User: What surface does this minibinder cover on its target, a putative bacterial antitoxin of the TIGR02293 family?

Target: MTTLESAVLDATRAEEQILSGIEWAEAEHLAGWLDISILRLAELLQIPPATMTRRKAQGRFTVNESERIVRLARLWFLACQATGSTPGARSWLKRPQYGLNGRVPLEVARLEVGARSVENLLQRIHYGILA

Starting binder: SKIREQALKDLREEGPDPAFLVMQIIDYAVQPSESIEQIEDKLALLKDVREFIKNNDVKKKETLLKQVEKGIKIVEKKLKEAKS

Co-folded model of the target and the binder:
């Protein structure tokens, strides 16, 4: 279980990891899971390219950047849960969705309110819309 | 409507295990609508999805039919209330 997986599953771990700063290797894990480049991940996290280069050299992200990384990782695992597969999660997160009025989950999730909307949608799909 | 046509196209292309897509379409249909016309379109969509599931060999068929029927009831109630 990666550090990022642990942070997604446990709020206390999430707080500790965010305050300590997420390690660069965890961003590589997230980019790999989503099947995107580090540059594209930086765009989704709203981190300028020069800053991203510095974070690689430093080995850690700031608190605010780390919070955005954990937020995106949480959406990844919820998408895996709801779709039941890694290819399904990748595809769903990258394509326009009916439940978001035609918007793309990863793009909407650049903002906290958007990420919350994506999370709520995935939870509704997984646990049953009509329960 | 354009969304209804796209959803049915996606469903036809999904393959034998459409559960995630079906549940996503139901979720869309039961959300608040902007007009009576949209409610009618969403109801028609769910009825088309029901017929697709009945007429094709899909995994979890009985479970999906149960969920679609629940969705249809919800949307029918909304339509009745909007016309009152």
């Amino acid at each position: 279980m990666t550090t990022l997986e642990s942070a997604v599953l446990d709020a206390t771990r999430a707080e500790e990891q965010i305050l300590s700063g997420i390690e660069w290797a965890e961003a590589e894990h997230l980019a790999g899971w989503l099947d995107i480049s580090i540059l594209r991940l930086a765009e989704l996290l709203q981190i300028p390219p020069a800053t991203m280069t510095r974070r690689k050299a430093q080995g850690r992200f700031t608190v605010n950047e780390s919070e955005r990384i954990v937020r995106l990782a949480r959406l990844w695992f919820l998408a895996c849960q709801a779709t039941g597969s890694t290819p399904g999660a990748r595809s769903w997160l990258k394509r326009p969705q009916y439940g978001l009025n035609g918007r793309v989950p990863l793009e909407v999730a650049r903002l906290e309110v958007g990420a919350r909307s994506v999370e709520n949608l995935l939870q509704r799909i997984h646990y049953g819309i009509l329960a | 409507s354009k969304i209804r046509e796209q959803a049915l196209k996606d469903l036809r292309e999904e393959g034998p295990d459409p559960a995630f897509l079906v549940m996503q379409i139901i979720d869309y249909a039961v959300q608040p609508s902007e007009s009576i016309e949209q409610i009618e379109d969403k109801l028609a969509l769910l009825k088309d999805v029901r017929e697709f599931i009945k007429n094709n060999d899909v995994k979890k068929k009985e479970t999906l039919l149960k969920q679609v029927e629940k969705g249809i009831k919800i949307v029918e109630k909304k339509l009745k209330e909007a016309k009152s």

Advisor: It covers a largely hydrophobic patch that includes target W92, Y98, I125 and I129, with positively charged R124 alongside. The binder's second helix supplies most of the contacts. All structures and binding effects here are computed estimates that only experiments could confirm.

User: Call the best design so far the template, and build each candidate on it. True or false: Y28D would boost affinity.

Advisor: True, predicted affinity goes up, and this candidate becomes the template. The smaller aspartate on helix 2 touches target Y98, as the tyrosine does. Binder I3 now reaches Y98 too, and binder P16 meets target T83 and G88, while binder D10 loses its hydrogen bond to Y98 and Q24 its packing against target W92. The benefit may come from this wider adjustment.

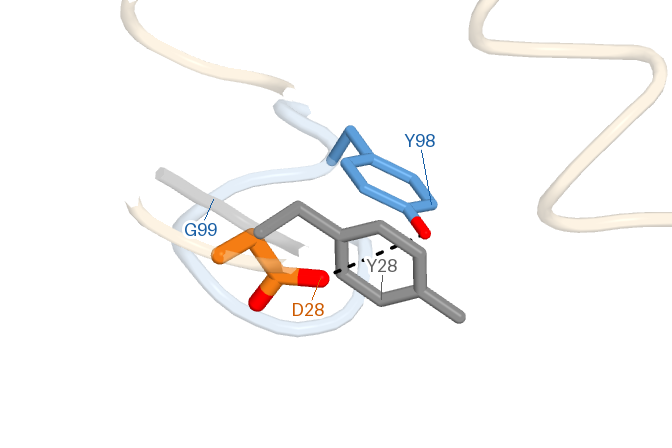
Y28D beside target Y98 and G99, with the old side chain gray, the new one orange and target residues blue. Here and below, any dashes link polar atoms that lie close in one sampled model; a bond that most other predictions lack is treated as absent in the text.

User: Consider F20W. Does it raise, lower or preserve binding?

Advisor: It lowers predicted binding sharply. Binder F20, on helix 2, nestles among target A82, T83, W92, L122 and I125. Tryptophan may be too bulky there, but this candidate cannot be placed reliably, so its contacts are uncertain.

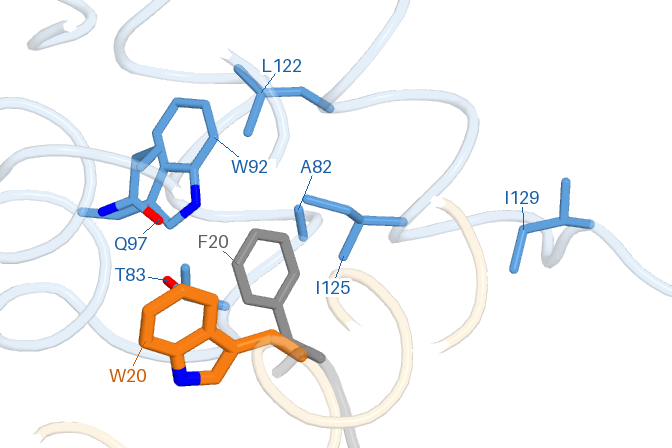
F20W with target A82, T83, W92, L122 and I125.

User: Tell me whether S84Q improves affinity.

Advisor: No, predicted affinity is steady, so the template keeps serine. This is the binder's last residue, and neither side chain makes lasting contact with the target.

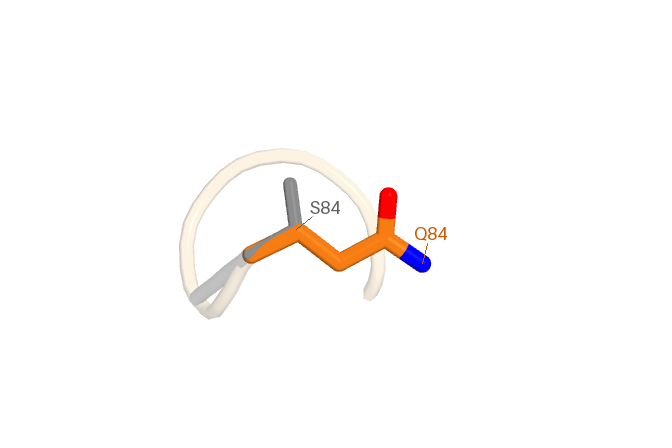
S84Q, with the old binder overlaid on the new pose and no target residue close enough to draw.

User: How does R4V change affinity?

Advisor: It is expected to leave it about unchanged, and is not kept. Binder R4, on helix 1, only grazes target Y98, and valine makes no stable contact. Binder A7 and D17 let go of target Y98 and T83, respectively, at little apparent cost.

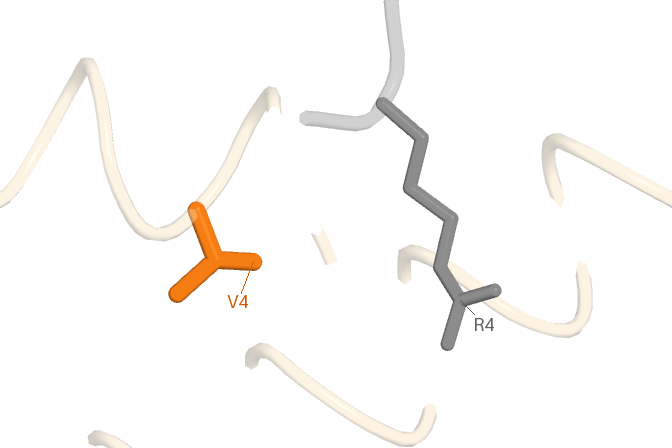
R4V, with the old binder overlaid on the new pose and no target residue in range.

User: Is the interaction likely to be reinforced by Q31R?

Advisor: No, it is predicted to weaken. The glutamine, in a binder loop, has no steady partner, whereas arginine puts a positive charge near target R124, suggesting repulsion. Binder P16 also loses its contacts with target T83, G88 and W92.

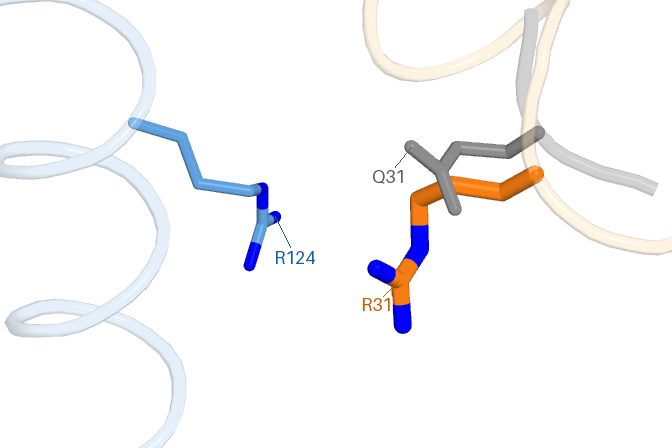
Q31R near target R124.

User: Estimate whether Q24W improves, impairs or maintains binding.

Advisor: It greatly impairs modelled binding. Binder Q24, on helix 2, hydrogen-bonds to target W92 and Q97 and touches I125. Tryptophan keeps the Q97 bond and lies against target W92, Y98, G99, L121 and I125, but gives up the bond to W92. Added bulk seems a poor substitute for that polar pairing.

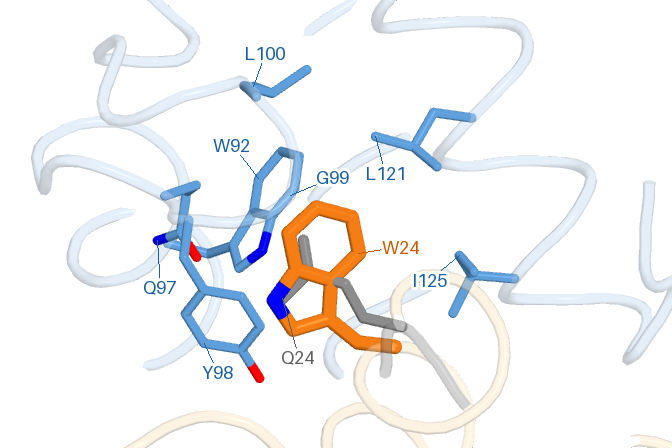
Q24W among target W92, Q97, Y98, G99, L121 and I125.

User: True or false: P16V would boost affinity.

Advisor: True, computed affinity rises, and P16V joins Y28D in the template. Proline, in the loop before helix 2, touches target T83, G88 and W92, while valine touches only G88. However, binder I3 gains packing against target P96, the binder's R4 backbone hydrogen-bonds to target Y98, and binder Q6 to target S91. Removing proline's rigid ring may let helix 1 settle better, although binder A7 and D17 lose contacts.

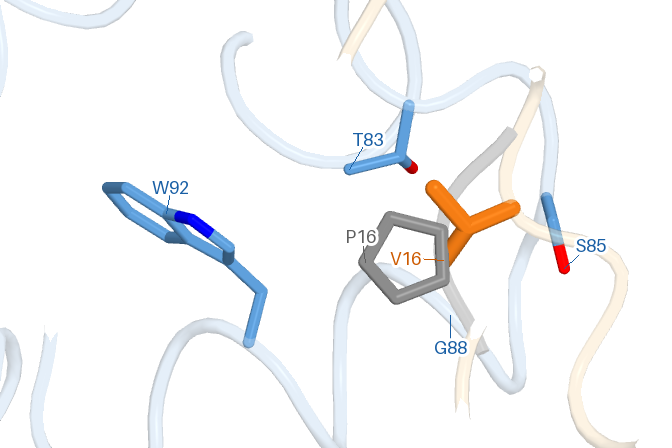
P16V beside target T83, S85, G88 and W92.

User: Consider P18G. Does it raise, lower or preserve binding?

Advisor: It lowers predicted binding. Neither residue holds onto the target, yet the binder shifts. Its I3 and R4 lose their contacts, while its A7 and L21 move against target Y98. Proline may steady the start of helix 2 in a way flexible glycine cannot.

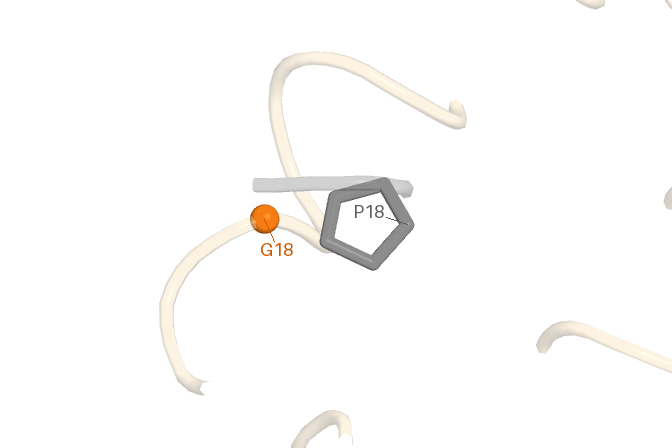
P18G, with the old binder overlaid on the new pose and no target residue near enough to show.

User: Does D27E improve affinity?

Advisor: No, computed affinity holds level, and aspartate stays. Both acids form a salt bridge from helix 2 to target R124. The longer glutamate also rests against that arginine, with no evident benefit.

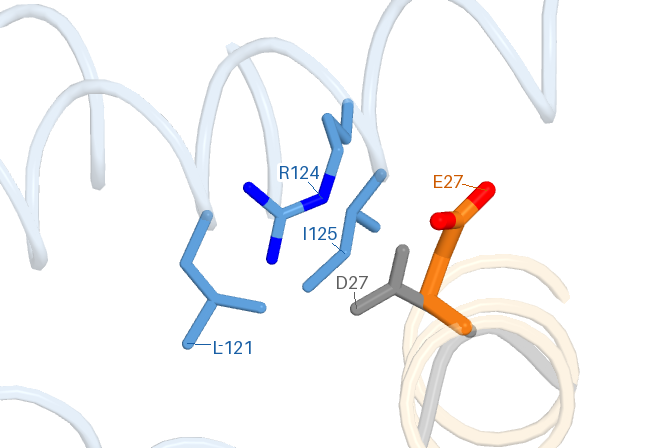
D27E with target L121, R124 and I125.

User: How does Q24E change affinity?

Advisor: It is predicted to raise it, making the template P16V/Q24E/Y28D. Glutamate retains the hydrogen bond to target W92 and the contact with I125, and trades the bond to target Q97 for one to the G99 backbone. Binder D28 leaves target Y98. A carboxylate of glutamine's size plausibly suits the NH donors here.

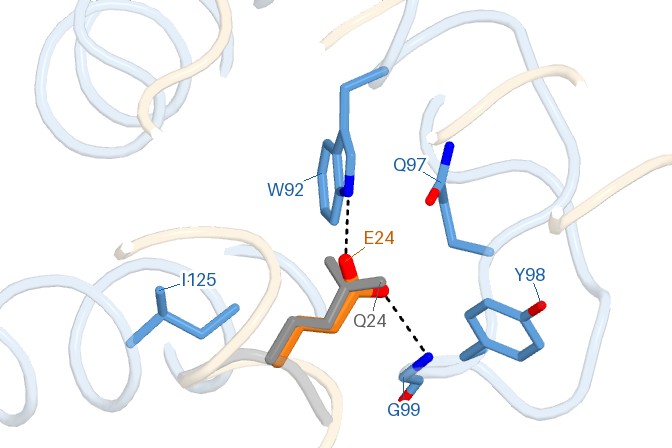
Q24E among target W92, Q97, Y98, G99 and I125.

User: Is the interaction likely to be reinforced by Q6R?

Advisor: No, it is expected to stay much the same, so the template stands. Binder Q6, on helix 1, hydrogen-bonds to target S91 and leans on R95. Arginine still touches R95, but loses the bond and brings like charges together. The contacts do not explain why this is tolerated.

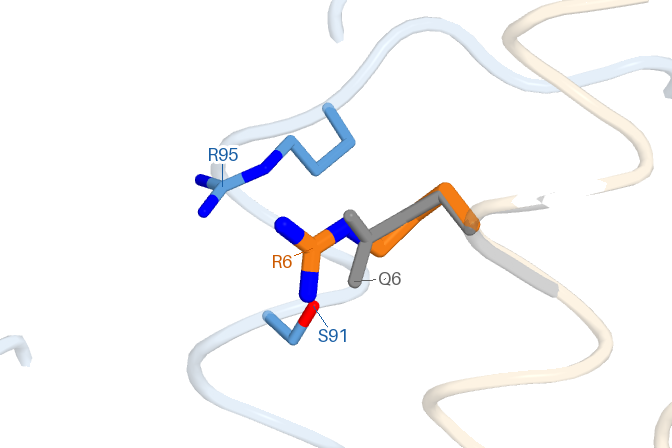
Q6R beside target S91 and R95.

User: Estimate whether D10E improves, impairs or maintains binding.

Advisor: It impairs predicted binding. Glutamate keeps this helix 1 position's hydrogen bond to target S91, adding a salt bridge to R95 and a bond to the W92 backbone. But binder R4, Q6 and E24 lose their hydrogen bonds to target Y98, S91 and G99, respectively. The longer side chain may gain locally at the expense of the overall fit.

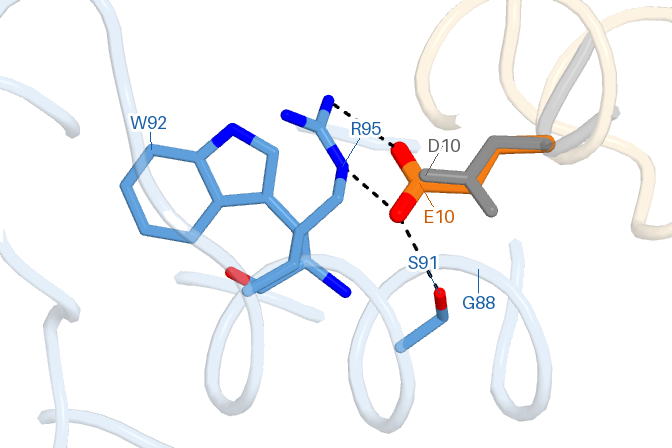
D10E with target G88, S91, W92 and R95.

User: True or false: D27R would boost affinity.

Advisor: False; modelled affinity goes down. The salt bridge to target R124 disappears, and the new arginine finds no lasting partner. Since aspartate and glutamate perform alike, negative charge appears to be what matters here.

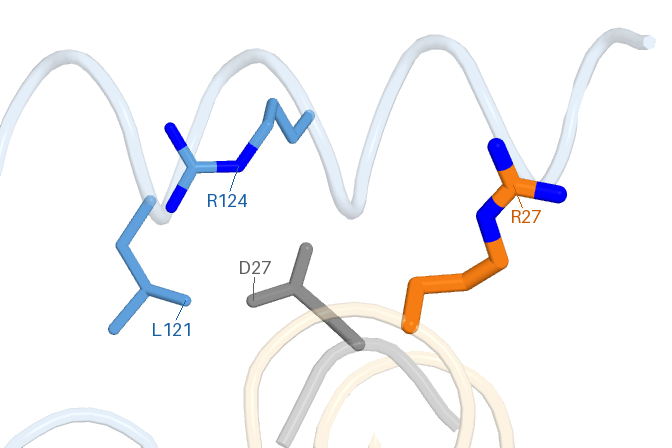
D27R with target L121 and R124.

User: Consider G15D. Does it raise, lower or preserve binding?

Advisor: It lowers computed binding. This binder loop glycine just brushes target T83, G84 and S85. Aspartate makes a backbone hydrogen bond to S85 and touches target P87, but binder E14 loses its hold on target S85, P87 and G88. Glycine may permit the turn that positions E14.

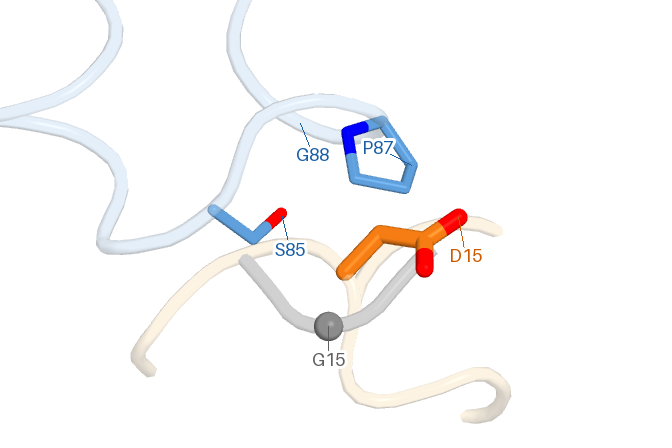
G15D beside target S85, P87 and G88.

User: Tell me whether F20Y improves affinity.

Advisor: No, predicted affinity drops steeply. Tyrosine keeps phenylalanine's contacts, reaches target I129 and hydrogen-bonds to W92. Elsewhere, binder D10 gains a salt bridge to target R95, but binder R4 and Q6 lose their hydrogen bonds and M23 leaves target I125. Together with F20W, this suggests a site with little room beyond phenylalanine.

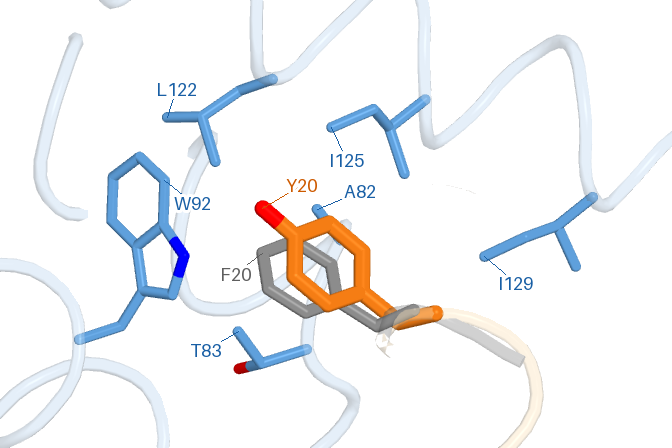
F20Y among target A82, T83, W92, L122, I125 and I129.

User: How does E14G change affinity?

Advisor: It is predicted to lower it greatly. Binder E14, at the end of helix 1, rests on target P87 and hydrogen-bonds through its backbone to target S85 and G88. Glycine keeps none of these contacts, perhaps because its flexibility loosens the helix end.

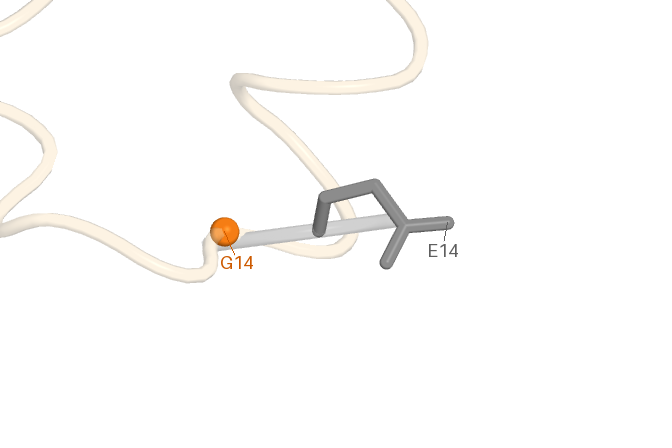
E14G, with the old binder overlaid on the new pose and no target residue close enough to draw.

User: Which candidate is best overall?

Advisor: P16V/Q24E/Y28D, whose predicted binding is far better than the starting design's and whose interface is modelled with confidence.

Its sequence: SKIREQALKDLREEGVDPAFLVMEIIDDAVQPSESIEQIEDKLALLKDVREFIKNNDVKKKETLLKQVEKGIKIVEKKLKEAKS

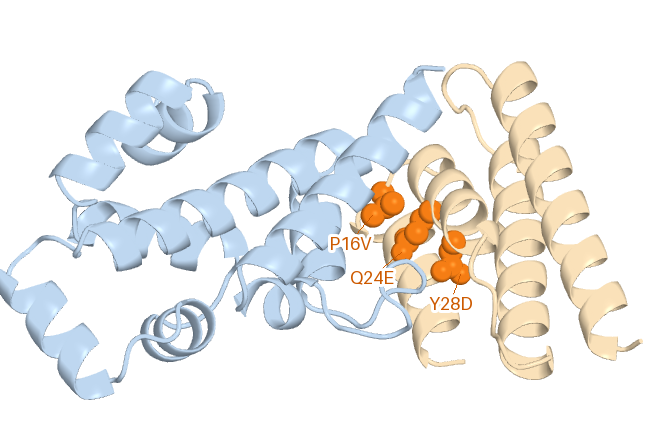
The final complex, with the target pale blue, the binder pale orange and the P16V/Q24E/Y28D side chains as orange spheres.

User: What does this target want from a binder?

Advisor: The predictions favor a helix with phenylalanine at binder position 20 and methionine at 23 against the hydrophobic surface around target I125. They favor glutamate at 24 for target W92 and the G99 backbone, either acid at 27 for target R124, and aspartate over tyrosine at 28. Binder I3, I25, D41, K42 and L45 surround target Y98, though no replacement tests them or M23.

Around the connecting loop, they favor binder E14 against target S85, P87 and G88, followed by glycine at 15, valine at 16 and proline at 18. They disfavor larger rings at binder position 20, tryptophan at 24, arginine at 27 or 31, glycine at 14 or 18, aspartate at 15 and a longer acid at 10, even where the replacement adds contacts of its own.